Researcher: How does a small helical protein grip a surface where greasy side chains and a tryptophan lie beside a charged arginine and exposed backbone? That is the problem posed by this site on N-acetylmuramoyl-L-alanine amidase from Sodalis.

The target sequence, possibly one domain of the enzyme: MSRAIHHIIIHCAATPNGRRLGRDGENAAQVIDRWHRARGFHRDAPANNNGLTSICYHWVIDADGQLLTGRGVEEVGAHVVGYNADSLGLCLVGTDQFTAAQWAVLRTQILTLHVRWPEATLHGHN

The starting minibinder, 64 residues long: MDEKEALKKQLQKAIKKAKKGGFKDKEERRQALAKIFLILLLLMDDEDFTEILNKLFFLMAEES

Here is the predicted structure of the unmutated complex.
Amino acid sequence: MSRAIHHIIIHCAATPNGRRLGRDGENAAQVIDRWHRARGFHRDAPANNNGLTSICYHWVIDADGQLLTGRGVEEVGAHVVGYNADSLGLCLVGTDQFTAAQWAVLRTQILTLHVRWPEATLHGHN
Amino acid sequence: MDEKEALKKQLQKAIKKAKKGGFKDKEERRQALAKIFLILLLLMDDEDFTEILNKLFFLMAEES
């Protein structure tokens, strides 16, 4: 099943700038998955086998530039009311200042998504 | 060939369309300009990409 994607939406994790969220055998996506599970989110039909049950974003980029999967691209996200059906959500660890490694990975990921969905536009989410 | 040349062709096409105008409403015009902006971002080198998005990130979020 192929989703039509019109928006690429960039979020922050609202965590301290420049500090990795992943620690001690738990990566940043696993941390966010745990947070979203505590808020009552759950993936209805996971489209990948990354072991996450609840994460609402499609990708997470930790402060060291580690790119981590969340929901599969075929899955509707749970990151922006009213836009989830035709968007992809990408979360940058931090709040309002991001590392050079994060920007480099973000650029590569946006280019990859643009190749597949050339009509999609880029947005931030408050 | 490469991703850069494909982006440049997309940019030329998008700019030509925007210069002709003829948009049915302001939203269609905004979407056309948003496509041009994304293509320009992808054509920039890493330093310019980072500087521009870092300065504009919160303005983009305010629209949401």

Modeller: All structures and binding outcomes here are computed, not measured. The binder starts with helix 2 against target I110, L111, H114 and L122, and helix 3 against target I10, F98 and W103. Residues near the turn between them meet target R107. Each step mutates the best binder so far, the baseline.

Researcher: Take L38H, L41A and L53F. In helix 2, L38 rests on target L122 and L41 grazes R107 and L122; in helix 3, L53 meets target W103. Is the variant predicted to bind more strongly or weakly than the baseline?

Modeller: More weakly, so we keep the starting design. No reliable bound arrangement emerges. Losing greasy leucine surface may matter, but the mutations cannot be separated.

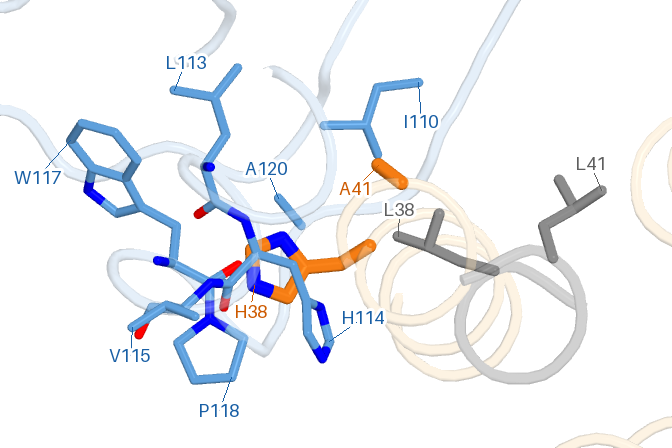
L38H and L41A overlaid on the earlier pose, with old side chains gray, new ones orange, and target residues including I110 and H114 blue. In every panel, a dashed line is a polar contact in that particular model; some don't hold up in repeat predictions, and the text doesn't count them.

Researcher: D45, ending helix 2, hydrogen-bonds through its backbone to target R107. Claim: D45Q and the baseline are predicted to bind about equally. True or false?

Modeller: False; the variant is predicted to bind better and becomes the baseline. Q45 lies against target R107 and hydrogen-bonds to it, perhaps helped by its longer reach. The binder also shifts: its R30 bonds to the backbone of target L122, and its F37 meets W103 and L122, while earlier links to target H114, E119 and T121 go.

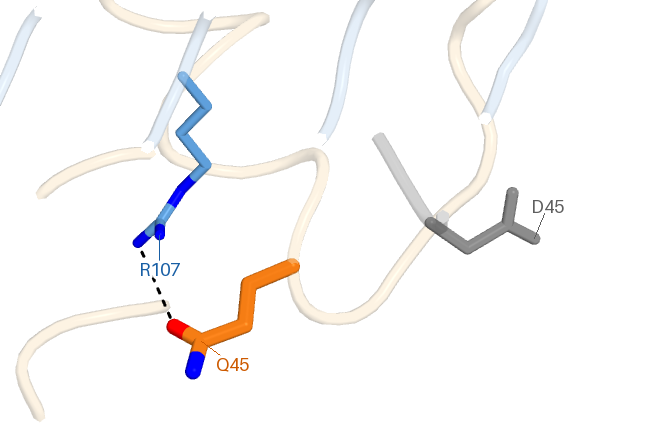
D45Q beside target R107, with the old binder overlaid on the new pose.

Researcher: Say we put N54H and F58M into helix 3. N54 touches target Q97 and W103 and hydrogen-bonds to W103 and the F98 backbone; F58 touches target D96. Predicted gain, loss or no real change?

Modeller: A loss. Both replacements keep those contacts, and binder F37 reaches target I10, but binder L41, M44 and F57 lose target L106, A100 and W103, respectively. The cost may lie in this looser surrounding fit.

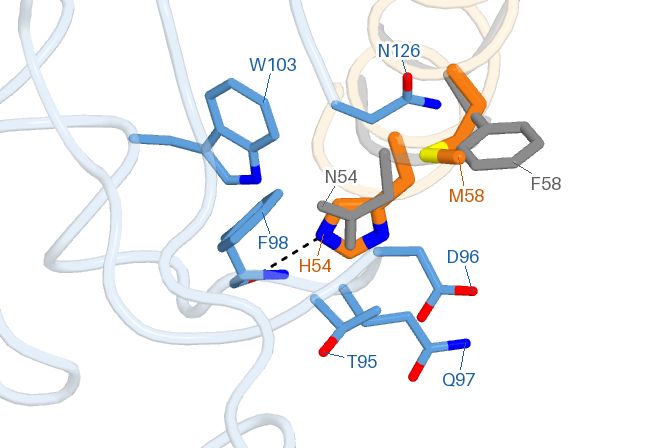
N54H and F58M near target D96, Q97, F98 and W103.

Researcher: R30 in helix 2 bonds to the target's L122 backbone and leans on H123. True or false: R30M is expected to cost binding.

Modeller: True, and the predicted loss is large. M30 finds no lasting contact, and binder A61 leaves target G124, although binder M60 gains H123. Methionine's side chain cannot donate a hydrogen bond, which probably loosens the hold on this target strand.

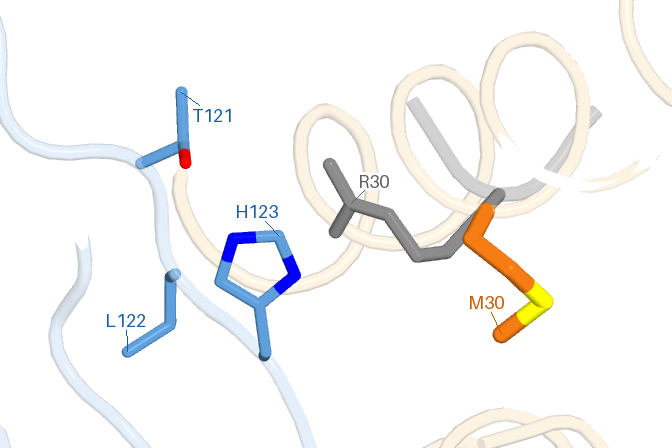
R30M beside target T121, L122 and H123.

Researcher: In helix 3, L53 touches target W103, while N54 contacts Q97 and bonds to F98 and W103. Would L53K with N54L hurt predicted binding?

Modeller: Yes, badly, and the variant cannot be placed with confidence. Putting a charge beside the tryptophan and removing asparagine's hydrogen-bonding amide are both plausible causes.

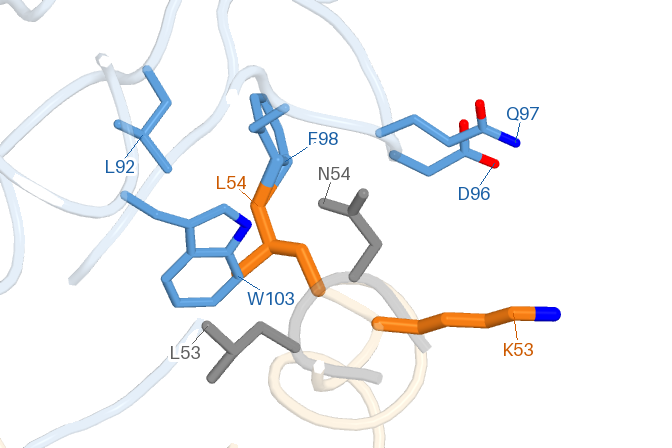
L53K and N54L near target Q97, F98 and W103.

Researcher: E63, late in helix 3, has no persistent target contact. Is E63A modelled as a stronger or weaker binder than the baseline?

Modeller: Stronger, so it is carried forward with D45Q. A63 has no lasting partner either, so contacts do not explain the gain. Alanine's preference for helices might contribute.

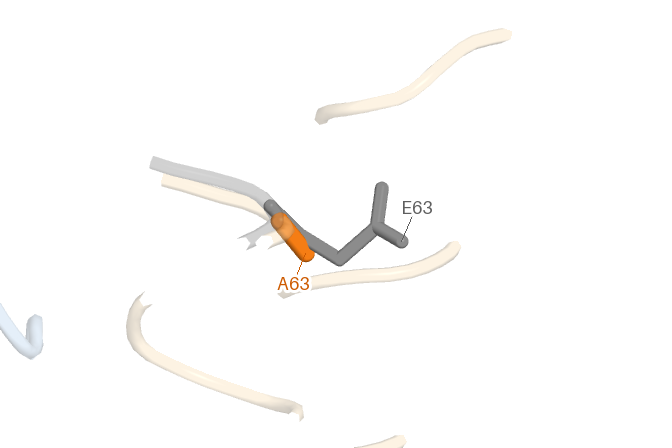
E63A, with no target residue close enough to draw.

Researcher: Now T50N, F57Y and A61R, all in helix 3. T50 touches target A100 and W103; F57 sits among target I10, F98, W103 and G124; A61 meets target G124 and H125. Claim: predicted binding stays about equal. True or false?

Modeller: False; it is predicted to be far worse, with no trustworthy pose. Each replacement is more polar or bulkier, which could disturb the helix's seating, but this step singles out none of them.

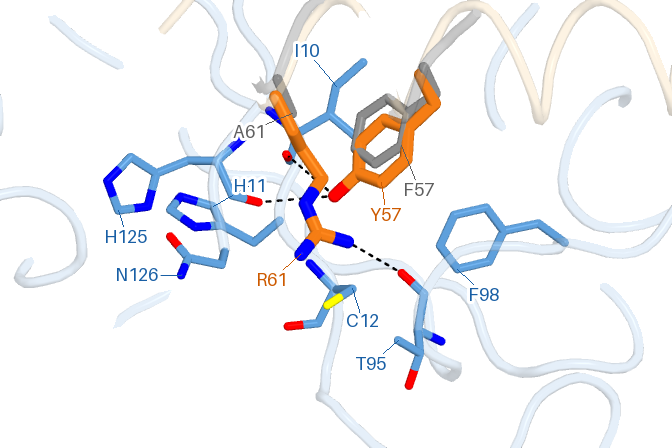
F57Y and A61R near target I10, C12, F98 and H125.

Researcher: Say we introduce R30H and L41W in helix 2, plus A61S in helix 3. R30 holds target L122 and H123, L41 contacts target W103, L106 and R107, and A61 meets target G124 and H125. Computed gain, loss or no real change?

Modeller: A large loss, and the bound geometry is uncertain. Tryptophan may crowd its neighbours, or histidine may fall short of arginine's backbone partner; serine could contribute too.

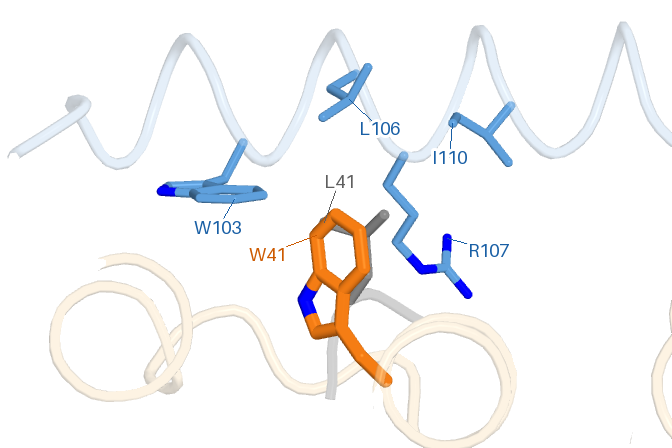
L41W among target W103, L106, R107 and I110.

Researcher: L42 in helix 2 touches target L111 and bonds through its backbone to R107. In helix 3, T50 meets target A100 and W103, while F58 now lacks a stable partner. True or false: L42Q, T50V and F58A would cost predicted binding.

Modeller: True, a great deal. The mutated positions keep their contacts, and binder M44 gains target W103, but binder Q45 lets go of R107. That release may contribute, as may the altered polarity at positions 42 and 50.

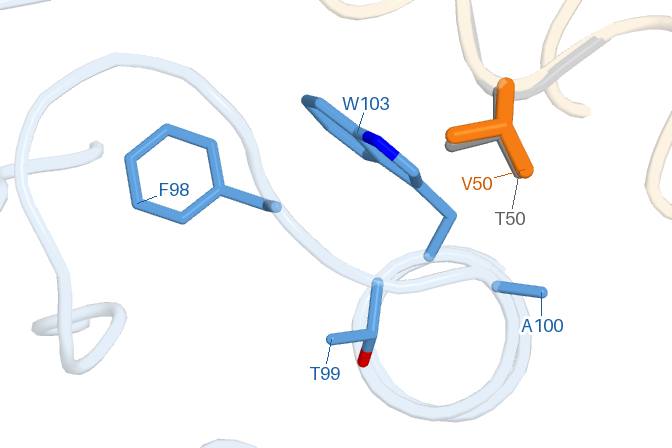
T50V beside target F98, T99, A100 and W103.

Researcher: In helix 2, L41 lies against target W103, L106 and R107, and Q45 bonds to R107. In helix 3, F57 contacts target I10, F98, W103 and G124. Would L41A, Q45E and F57K hurt the modelled binding?

Modeller: Yes, they are predicted to hurt severely, leaving no dependable pose. Shrinking one hydrophobic side chain and replacing another with a charge probably outweighs any attraction between glutamate and target R107.

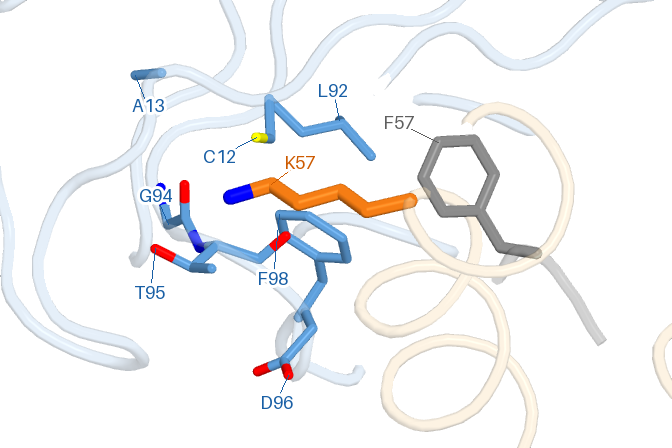
F57K overlaid on the earlier pose, near target C12, L92, T95 and F98.

Researcher: Consider G22D, A34G and L38F. Loop residue G22 has no regular target contact. In helix 2, A34 grazes target L122, and L38 now only brushes target I110 and H114. Is the predicted binding stronger or weaker?

Modeller: Stronger, and all three join the baseline. F38 nestles against target I110, L111, H114 and L122, while D22 and G34 add no contacts. Binder L41 gains target I110, and binder M44 gains W103 and R107. Binder R30 and Q45 lose their hydrogen bonds, and N54 its packing against target W103. The larger ring plausibly fills a patch that leucine hardly reaches, though its effect is not isolated.

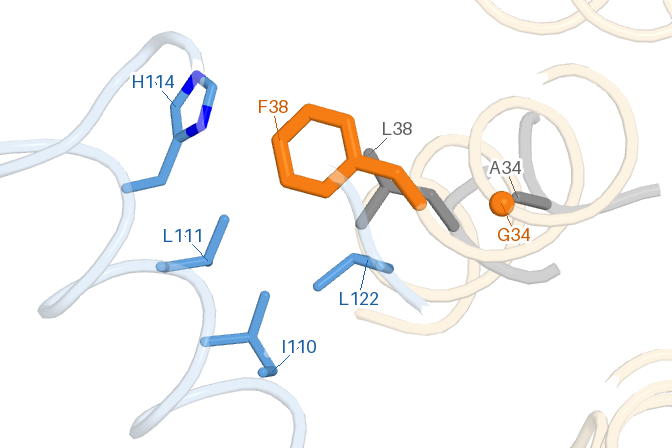
L38F and A34G near target I110, L111, H114 and L122.

Researcher: L42 in helix 2 still rests against target L111. Claim: L42P matches the baseline in predicted binding. True or false?

Modeller: False; it is predicted to bind far worse. P42 only skims target R107. Binder F38 loses target L111 and binder T50 loses W103, despite a new backbone bond between binder M44 and target A104. Proline lacks a backbone NH and probably distorts the helix.

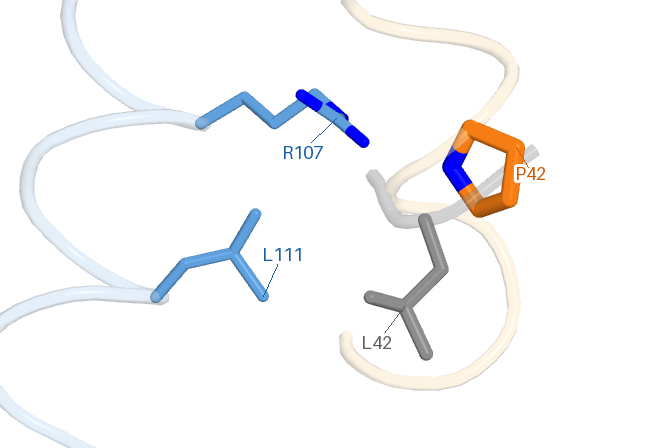
L42P beside target R107 and L111.

Researcher: Say we make L41F and L42F in helix 2. L41 touches target R107 and I110, with a backbone bond to R107, and L42 touches target L111. Expected gain, loss or no real change?

Modeller: A large loss. Those contacts survive, and F41 even adds target W103 and L106, so contacts alone do not explain it. The rigid rings may fit with more strain than leucine does.

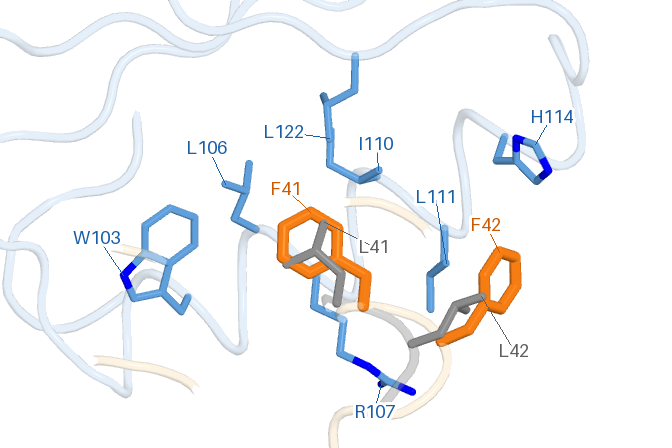
L41F and L42F among target W103, L106, R107, I110 and L111.

Researcher: In helix 3, N54 touches target Q97 and bonds to W103 and the F98 backbone, while M60 meets target H123. True or false: N54V with M60Q would cost predicted binding.

Modeller: True, heavily, and no convincing pose remains. Valine's side chain cannot make asparagine's hydrogen bonds, echoing the variant with N54L, but neither mutation appears alone.

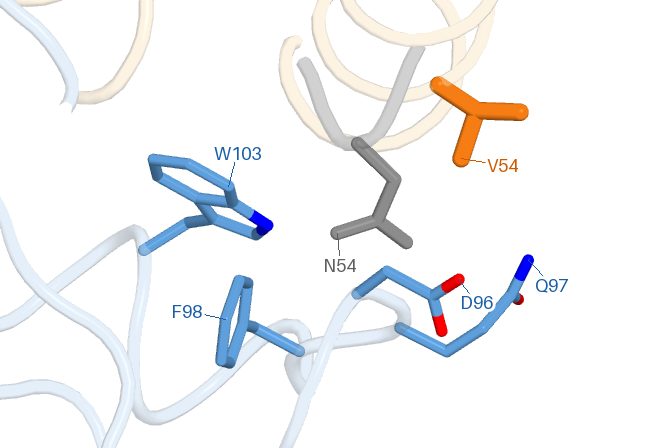
N54V overlaid on the earlier pose, near target D96, Q97, F98 and W103.

Researcher: Would L42P with F57R hurt predicted binding? L42 in helix 2 meets target L111, and F57 in helix 3 meets target I10, F98 and W103.

Modeller: Yes, greatly, and the binder's placement is unresolved. Proline is already costly alone, and arginine probably suits that hydrophobic cluster poorly.

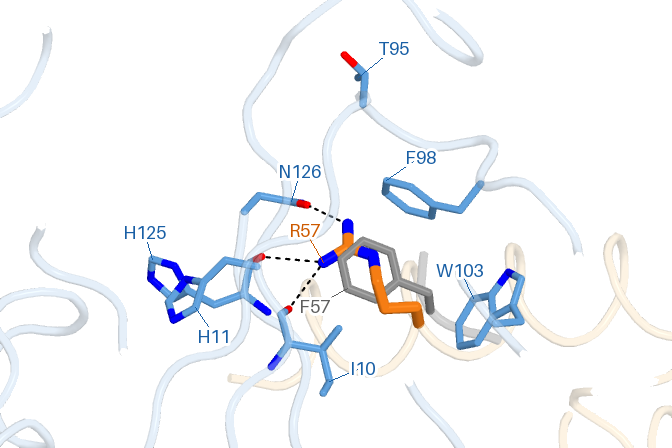
F57R near target I10, H11, F98 and W103.

Researcher: T50 in helix 3 currently touches target W103. With T50V alone, is predicted binding stronger or weaker than the baseline's?

Modeller: Much weaker. V50 touches target A100 and W103, while binder F38 loses L111. These small changes hardly explain the drop. Since valine is nearly threonine's shape, the hydroxyl may matter, although no target hydrogen bond is seen for it.

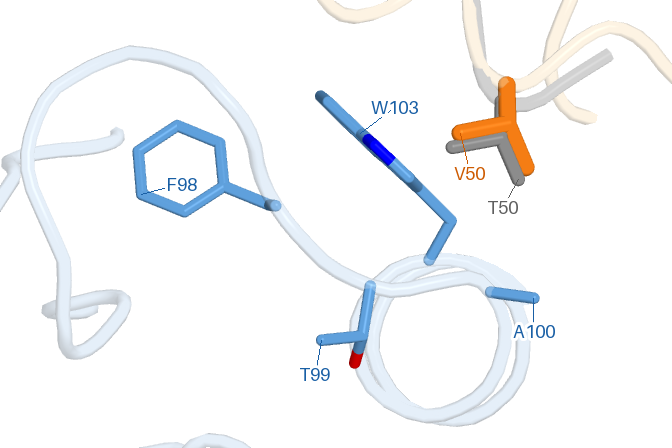
T50V near target F98, T99, A100 and W103.

Researcher: R29 in helix 2 has no stable target partner, and A61 in helix 3 touches target H125 and N126. Claim: R29Y with A61R leaves predicted binding about equal. True or false?

Modeller: False; predicted binding improves, and both enter the baseline. Y29 makes no lasting contact, but R61 lies against target C12, G124 and H125 and hydrogen-bonds to the T95 backbone. Binder F37 also gains target I10 and L106. Arginine's reach is a likely explanation, though tyrosine could help indirectly.

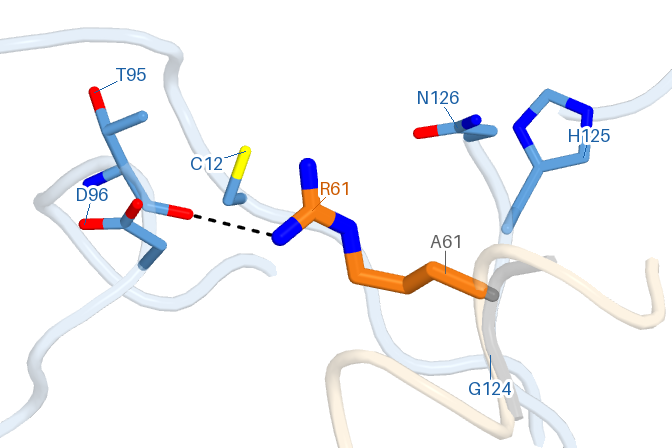
A61R among target C12, T95, G124 and H125.

Researcher: Say we introduce F57Y alone in helix 3, where F57 now touches target I10, H11, F98 and W103. Predicted gain, loss or no real change?

Modeller: No real change, so F57 stays. Y57 keeps target I10, F98 and W103 and bonds to the I10 backbone, while binder N54 settles back against W103. However, binder F37 loses target I10 and L106, and binder R61 loses C12. The gains and losses may cancel.

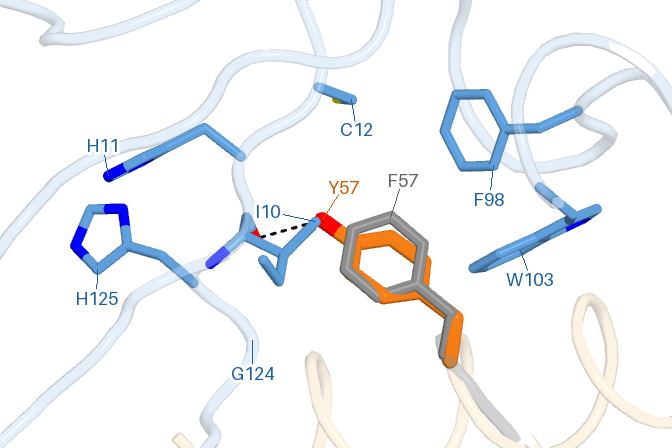
F57Y near target I10, H11, F98 and W103.

Researcher: Which design comes out best overall?

Modeller: The one carrying G22D, R29Y, A34G, L38F, D45Q, A61R and E63A. It is predicted to bind far better than the start, with a confidently modelled interface.

Its sequence: MDEKEALKKQLQKAIKKAKKGDFKDKEEYRQALGKIFFILLLLMQDEDFTEILNKLFFLMREAS

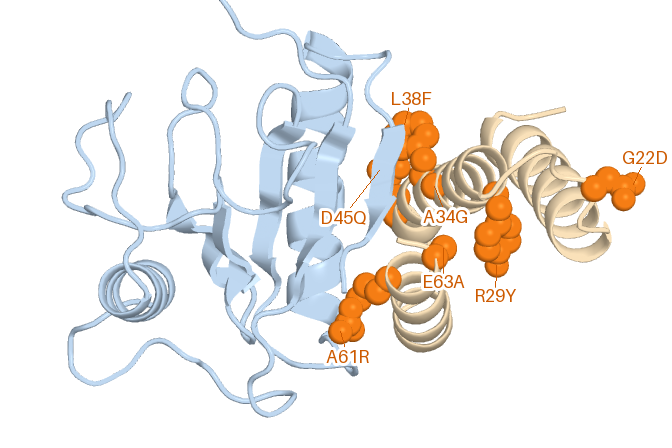
The final complex, with the target pale blue, the binder pale orange, and side chains that differ from the start as orange spheres.

Researcher: What does this target want from a binder?

Modeller: The predictions favor a hydrophobic centre with well-placed polar groups around it. On binder helix 2, that means aromatic F37 against target I10, W103, L106 and L122, and F38 against target I110, L111, H114 and L122. Leucines suit binder positions 41 and 42, and glutamine is preferred to aspartate at 45, beside target R107. Arginine is preferred to methionine at 30, although its hydrogen bond does not persist.

On helix 3, they favor T50 and L53 beside target W103, and N54 bonding to target Q97, F98 and W103. Binder position 57 accepts phenylalanine or tyrosine, and arginine at 61 can reach the target's T95 backbone.

They argue against proline at 42, paired phenylalanines at 41 and 42, and valine at 50. Charges at 53 or 57, greasy residues at 54, and alanine or tryptophan at 41 also look unfavorable, though that evidence comes only from combined mutations.